Student: The target is an HTH hxlR-type domain-containing protein, with this sequence: METNCYDGPHAAENAQKKTDDLARNVIEQIADKWTILVIDALGTHGEMRFSRLRDEVGSVSQKMLTKTLRQLERDGLVTRYVHPVIPPRVDYQLTPLGRSLLDKICGIWDWVEAHMAEMESARRQFDLGEKRTDRAPSNRDAESGSEKRPE

The starting minibinder is: GVELFEAAERAFDEVRREAEAAIADPDVTLDELDDRLLDIAFSRFITGRIAKRLRADEDPELLRMFEALIRRQEALGERVRERIREVERAQ

Here is the predicted structure of the unmutated complex.
Amino acid sequence: METNCYDGPHAAENAQKKTDDLARNVIEQIADKWTILVIDALGTHGEMRFSRLRDEVGSVSQKMLTKTLRQLERDGLVTRYVHPVIPPRVDYQLTPLGRSLLDKICGIWDWVEAHMAEMESARRQFDLGEKRTDRAPSNRDAESGSEKRPE
Amino acid sequence: GVELFEAAERAFDEVRREAEAAIADPDVTLDELDDRLLDIAFSRFITGRIAKRLRADEDPELLRMFEALIRRQEALGERVRERIREVERAQ
């Protein structure tokens, strides 16, 4: 079976599309709760085997943890080492890239913790405004309005 | 502070209600139960980060409140894991 040759005139556009797709996939993975839990556990406790890691992240299903670890290994965030013992022992740890990502995630969580009260206040204030002004307003109604209606 | 605890507790209440509904659903799938367990684990992770920053000598009562919330999260996780084992045995 023959695969197609590459087209010359669209190579730069195709390379940019592949880069954008990869970035989207990586962002979606690093926003995933599984990724965050696993990377945090490995960063906090260091190298650990599957059973301990599973206990540390909340004893979630083996199927899901295996899937997550495979993806993290594929993305270069985690390495897997198989010890030559009986029964085989498999240890997982962060790569330098994985630790770099954890540092950025920790920064984001620090920001959230510092501003959560402000964000809740803003959400509460928005929700009150929705109750008072949540109509399909005409431009005239919007221009006239400072009127509040309790609900 | 106390405001941060109340926010964490409200967030957990949503996770708790969904997990309890899933536990009670006779037709629940393993995928759905895995999702509920993940949400609980993440809720505990966030609560644990907040508690880690508290100093017992600054506000020991608040620290105890967060630690109690963590124990509730862990207990709910165990209930979901037990439901998972029930579904697995039925397969």

All structures and outcomes here are computed predictions, unverified by measurement. What happens with the binder mutations F45H and R81G?

Tutor: This mutant scores far above the start and becomes the current lead. On helix 2, His45 keeps phenylalanine's contacts with target Leu37, Asp40 and Trp109 but leaves Ile36. A polar ring may suit the acidic Asp40 better. On helix 3, Gly81 gives up arginine's contacts with target Gly58 and Ser59, while binder Asp34 switches from target Ser61 to Lys33 and Trp34. Either mutation could drive the gain.

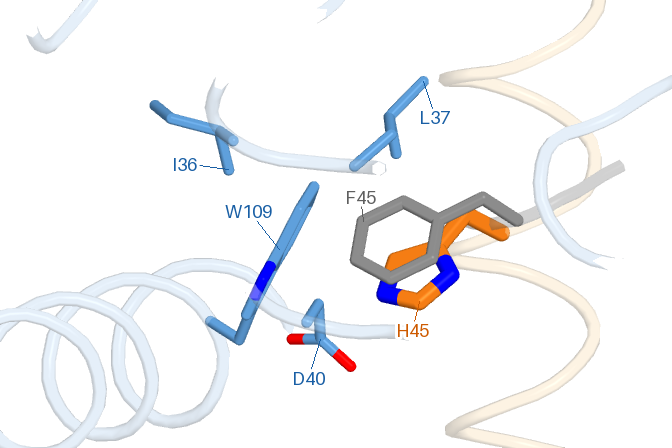
F45H beside target Ile36, Leu37, Asp40 and Trp109, with the old side chain gray, the new one orange and target residues blue. Throughout, dashed lines are the polar contacts of just the one model drawn; only those that persist from model to model count as bonds in the text.

Student: What about F42D with R53L?

Tutor: The calculation strongly disfavors it and finds no reliable binding arrangement. In the lead, Phe42 rests against target Leu37 and Trp109, and Arg53 pairs with target Asp110 and Glu113. Putting charge on a hydrophobic patch and removing salt bridges could both hurt.

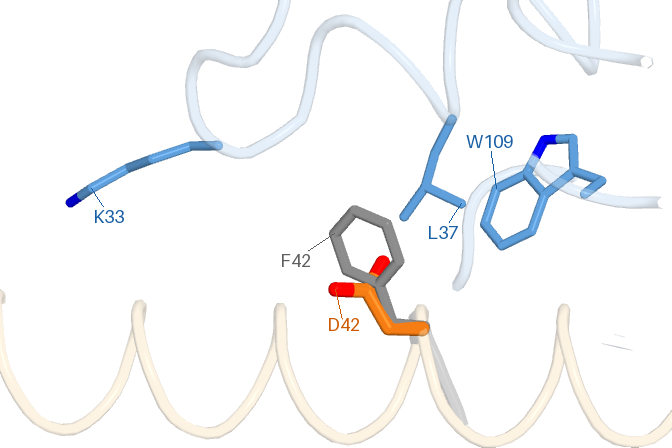
F42D overlaid on the lead's pose, near target Lys33, Leu37 and Trp109.

Student: And E14Y with R49V?

Tutor: It scores far below the lead, and its placement is uncertain. Glu14, on helix 1, has no lasting target contact, so suspicion falls on losing Arg49. Valine cannot replace its salt bridges to target Asp110 and Glu113.

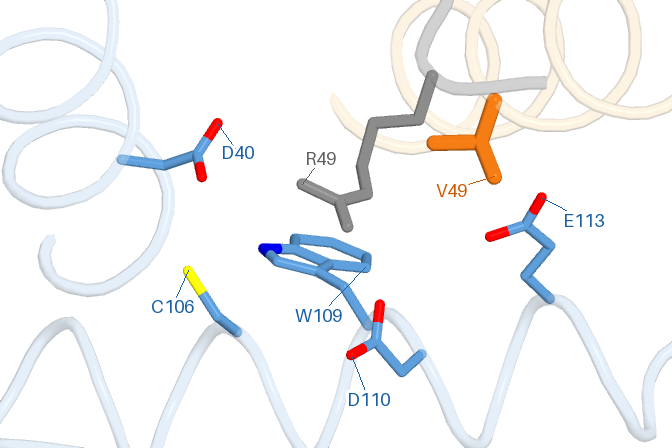
R49V with target Asp40, Cys106, Trp109, Asp110 and Glu113.

Student: How do L4Q and D13P fare?

Tutor: The mutant is predicted to bind better, so both helix 1 mutations are kept. Leu4 lies against target Met116, whereas Gln4 only grazes Glu113. Position 13 has no steady target contact before or after, and proline usually strains a helix. The contacts don't explain this gain.

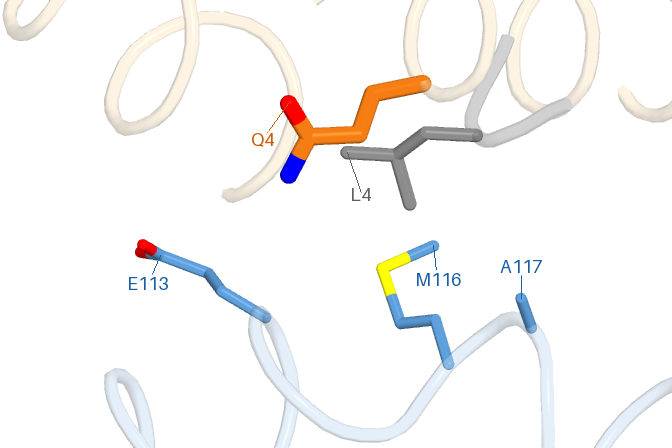
L4Q near target Glu113, Met116 and Ala117.

Student: What do D34Q and S43K do?

Tutor: They are predicted to destabilize the complex. Binder Asp34 forms a salt bridge with target Lys33 and a hydrogen bond with Trp34. Neutral glutamine merely brushes target Trp34, Ser61 and Met64. Binder position 43 stays out of contact, so losing the carboxylate is the likelier cause.

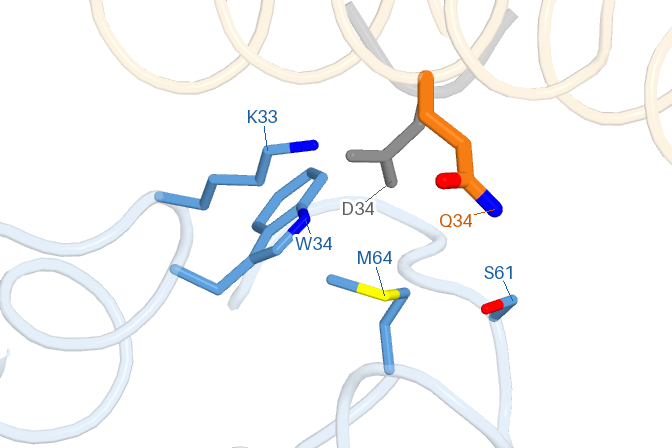
D34Q among target Lys33, Trp34, Ser61 and Met64.

Student: How about R36I and R49L?

Tutor: That pair is predicted to bind much worse. Leu49 still touches target Trp109 but cannot pair with Asp110 or Glu113, and binder Arg53 also loses its bridge to Glu113. Binder position 36 has no steady partner either way, which points toward the lost charge pairing.

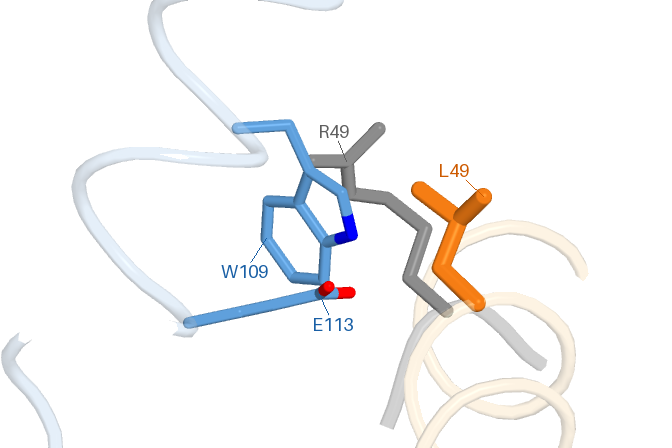
R49L near target Trp109 and Glu113, with the old binder overlaid on the new pose.

Student: And F42W with R44H?

Tutor: It scores below the current lead. Trp42 keeps target Trp109 but trades Leu37 for Ile36, while binder position 44 remains unengaged. Despite new contacts elsewhere, binder Asp34 loses its hold on target Lys33 and Trp34. The larger ring may shift how the helix sits.

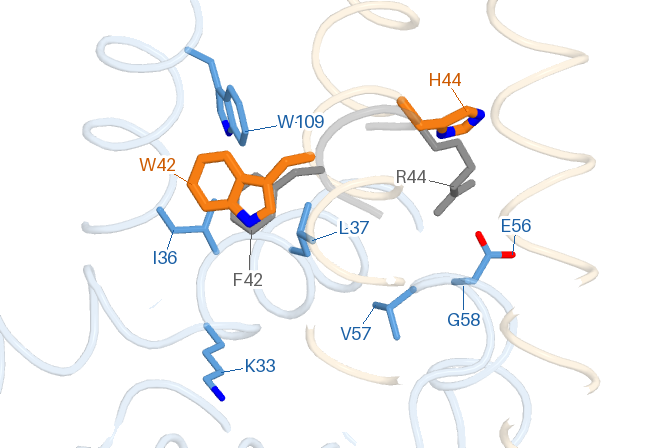
F42W and R44H with target Lys33, Ile36, Leu37, Glu56, Val57, Gly58 and Trp109.

Student: What comes of F42Q and I50Y?

Tutor: They are heavily disfavored by the calculation. Gln42 loses target Trp109 and hardly reaches Leu37. Tyr50 gives up isoleucine's contact with target Glu113 and only skims Met116. Binder Ile46 and Arg49 also stop packing against Glu113, suggesting a looser fit along helix 2.

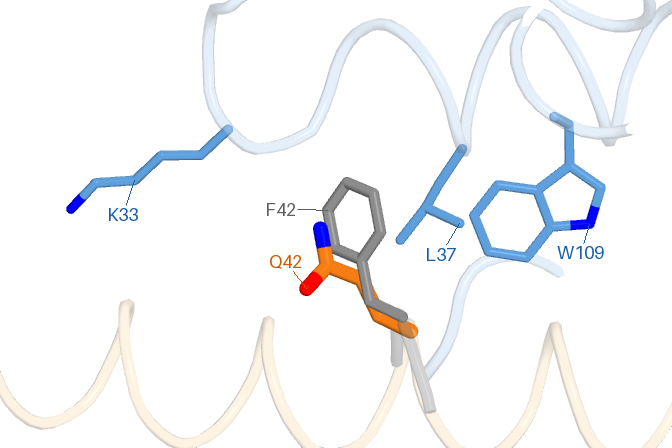
F42Q beside target Lys33, Leu37 and Trp109.

Student: What if F42M accompanies R49L?

Tutor: The mutant is predicted to bind worse. Hydrophobic Met42 preserves the contacts with target Leu37 and Trp109, but Leu49 again lacks the bridges to target Asp110 and Glu113. That loss probably outweighs new packing of binder Ile46 and Ile50 against target Met116.

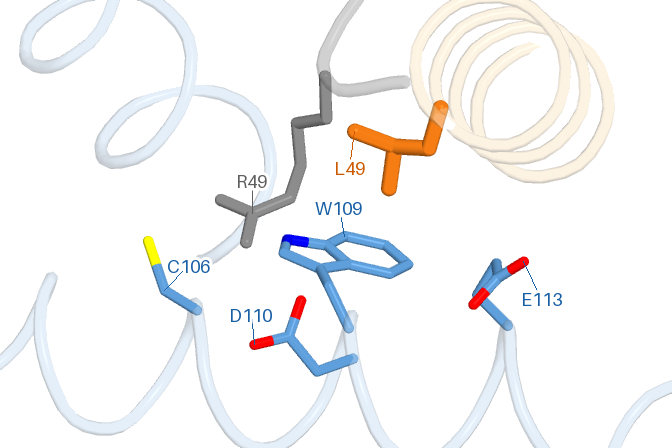
R49L with target Cys106, Trp109, Asp110 and Glu113.

Student: How do D34W and L37W do?

Tutor: They score far below the lead. The binder's new Trp34 lies against target Trp34, Val60 and Ser61, but aspartate's salt bridge and hydrogen bond are gone. Binder positions 37 and 41 both lose contact with target Trp34. Two bulky rings seem a poor substitute for the earlier fit.

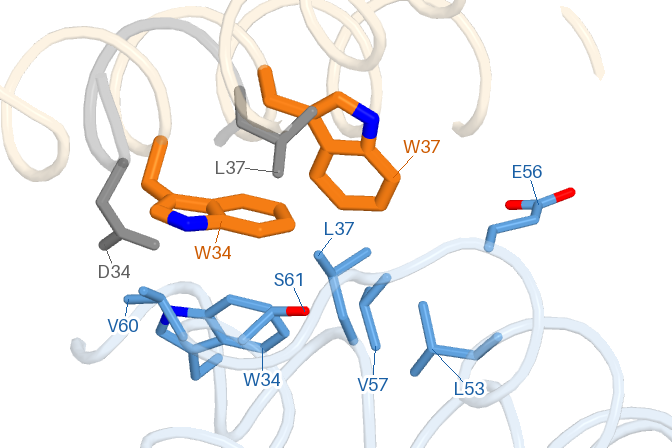
D34W and L37W amid target Trp34, Leu37, Leu53, Glu56, Val57, Val60 and Ser61.

Student: And L38D with R44F?

Tutor: These are predicted to destabilize the complex greatly, leaving no dependable pose. Binder Leu38 normally nestles against target Lys33 and Trp34, whereas Arg44 has no steady partner. Aspartate probably forfeits useful hydrophobic packing, even with a lysine nearby.

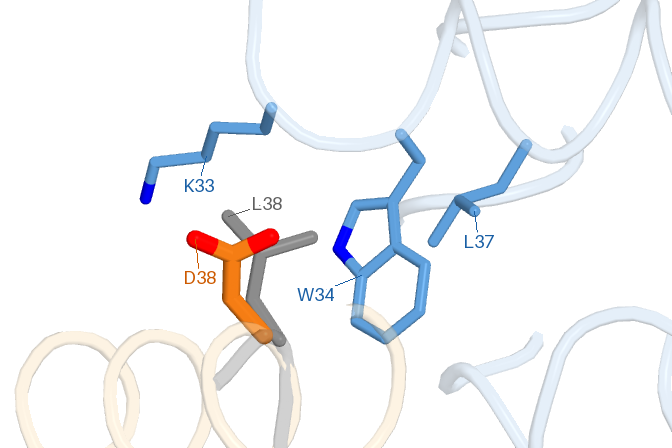
L38D overlaid on the lead's pose, beside target Lys33, Trp34 and Leu37.

Student: What about D34N and E88T?

Tutor: The calculation strongly disfavors them. Asn34 has nearly aspartate's shape but no charge, and retains only a faint contact with target Trp34. On helix 3, Thr88 loses glutamate's marginal contact with target Ser61. This again suggests that the charge at binder position 34 matters, though E88T may contribute.

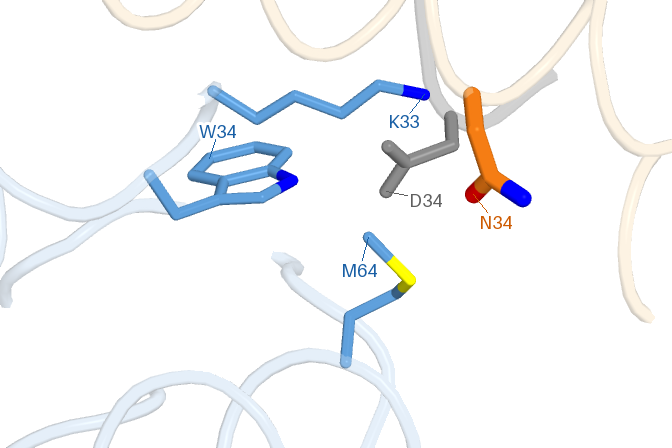
D34N near target Lys33, Trp34 and Met64.

Student: What happens with A7V and I46L?

Tutor: The mutant is favored by the calculation and becomes the current lead. On helix 1, Ala7 scarcely reaches target Glu120, while Val7 sits against Met116, Ala117 and Glu120. Leu46 keeps isoleucine's contacts with target Trp109, Val112 and Glu113 and adds Met116, which binder Gln4 and Ile50 now also meet. Fuller burial of that methionine may explain the pair's gain.

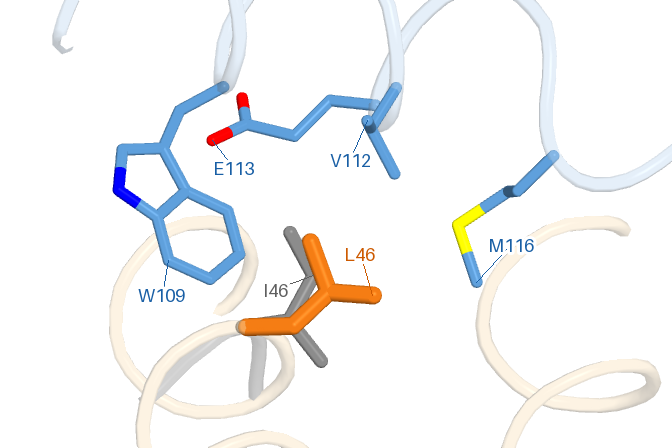
I46L against target Trp109, Val112, Glu113 and Met116.

Student: And V7A with H45F?

Tutor: Restoring these starting residues is predicted to weaken binding greatly. Ala7 loses valine's packing. Phe45 gains target Ile36 but loses Trp109 and the hydrogen bond that His45 makes to target Asp40 in the lead. Binder Arg10 and Asp34 also lose their salt bridges, so the cost may be spread across the interface.

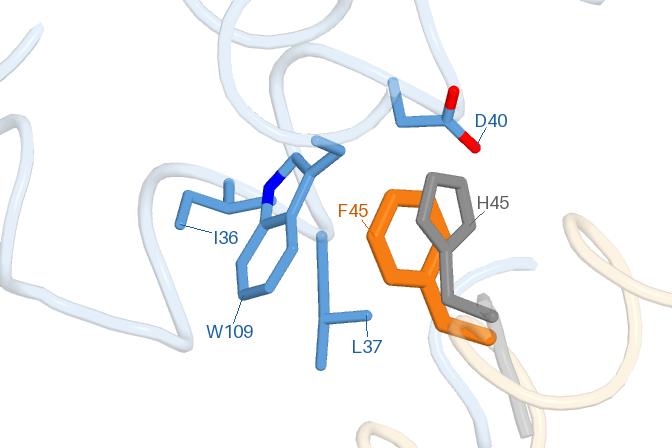
H45F beside target Ile36, Leu37, Asp40 and Trp109.

Student: How about V7K and H45K?

Tutor: This mutant scores far below the current lead. Lys7 forms a salt bridge with target Glu120, and Lys45 with target Asp40. However, valine's packing disappears, position 45 leaves target Leu37, and binder Gln4 loses target Glu113 and Met116. Flexible charge pairs apparently cannot replace that close fit.

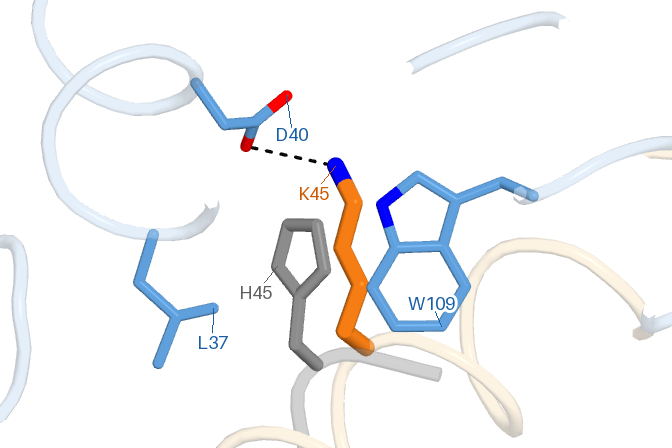
H45K with target Leu37, Asp40 and Trp109.

Student: Which design is best overall?

Tutor: The one carrying L4Q, A7V, D13P, F45H, I46L and R81G, which is predicted to bind far better than the start, with a confidently modelled interface: GVEQFEVAERAFPEVRREAEAAIADPDVTLDELDDRLLDIAFSRHLTGRIAKRLRADEDPELLRMFEALIRRQEALGERVGERIREVERAQ

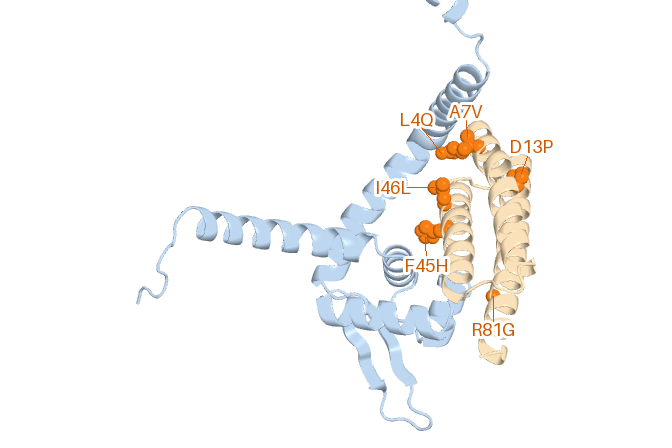
The final complex, with the target pale blue, the binder pale orange and side chains that differ from the start as orange spheres.

Student: So what does this target want from a binder?

Tutor: The predictions favor a helix 2 with a hydrophobic middle and charged ends, though paired mutations leave each residue's role an inference. At one end, acidic Asp34 and Asp35 meet target Lys33, with Asp34 also hydrogen-bonding to target Trp34. At the other, basic Arg49 and Arg53 pair with target Asp110 and Glu113.

Between them, binder Leu37, Leu38 and Ala41 cover target Trp34, while Phe42 and Leu46 cover target Trp109. His45 supplies a ring that both packs and hydrogen-bonds to target Asp40. From helix 1, compact, nonpolar Val7 joins Gln4 and helix 2's Leu46 and Ile50 around target Met116, and Arg10 pairs with target Glu120.

The predictions argue against neutralizing binder positions 34, 49 or 53, putting aspartate at 38 or 42, exchanging Phe42 for something polar or bulkier, crowding 34 and 37 with tryptophans, or trading the packing at 7 and 45 for lysine salt bridges.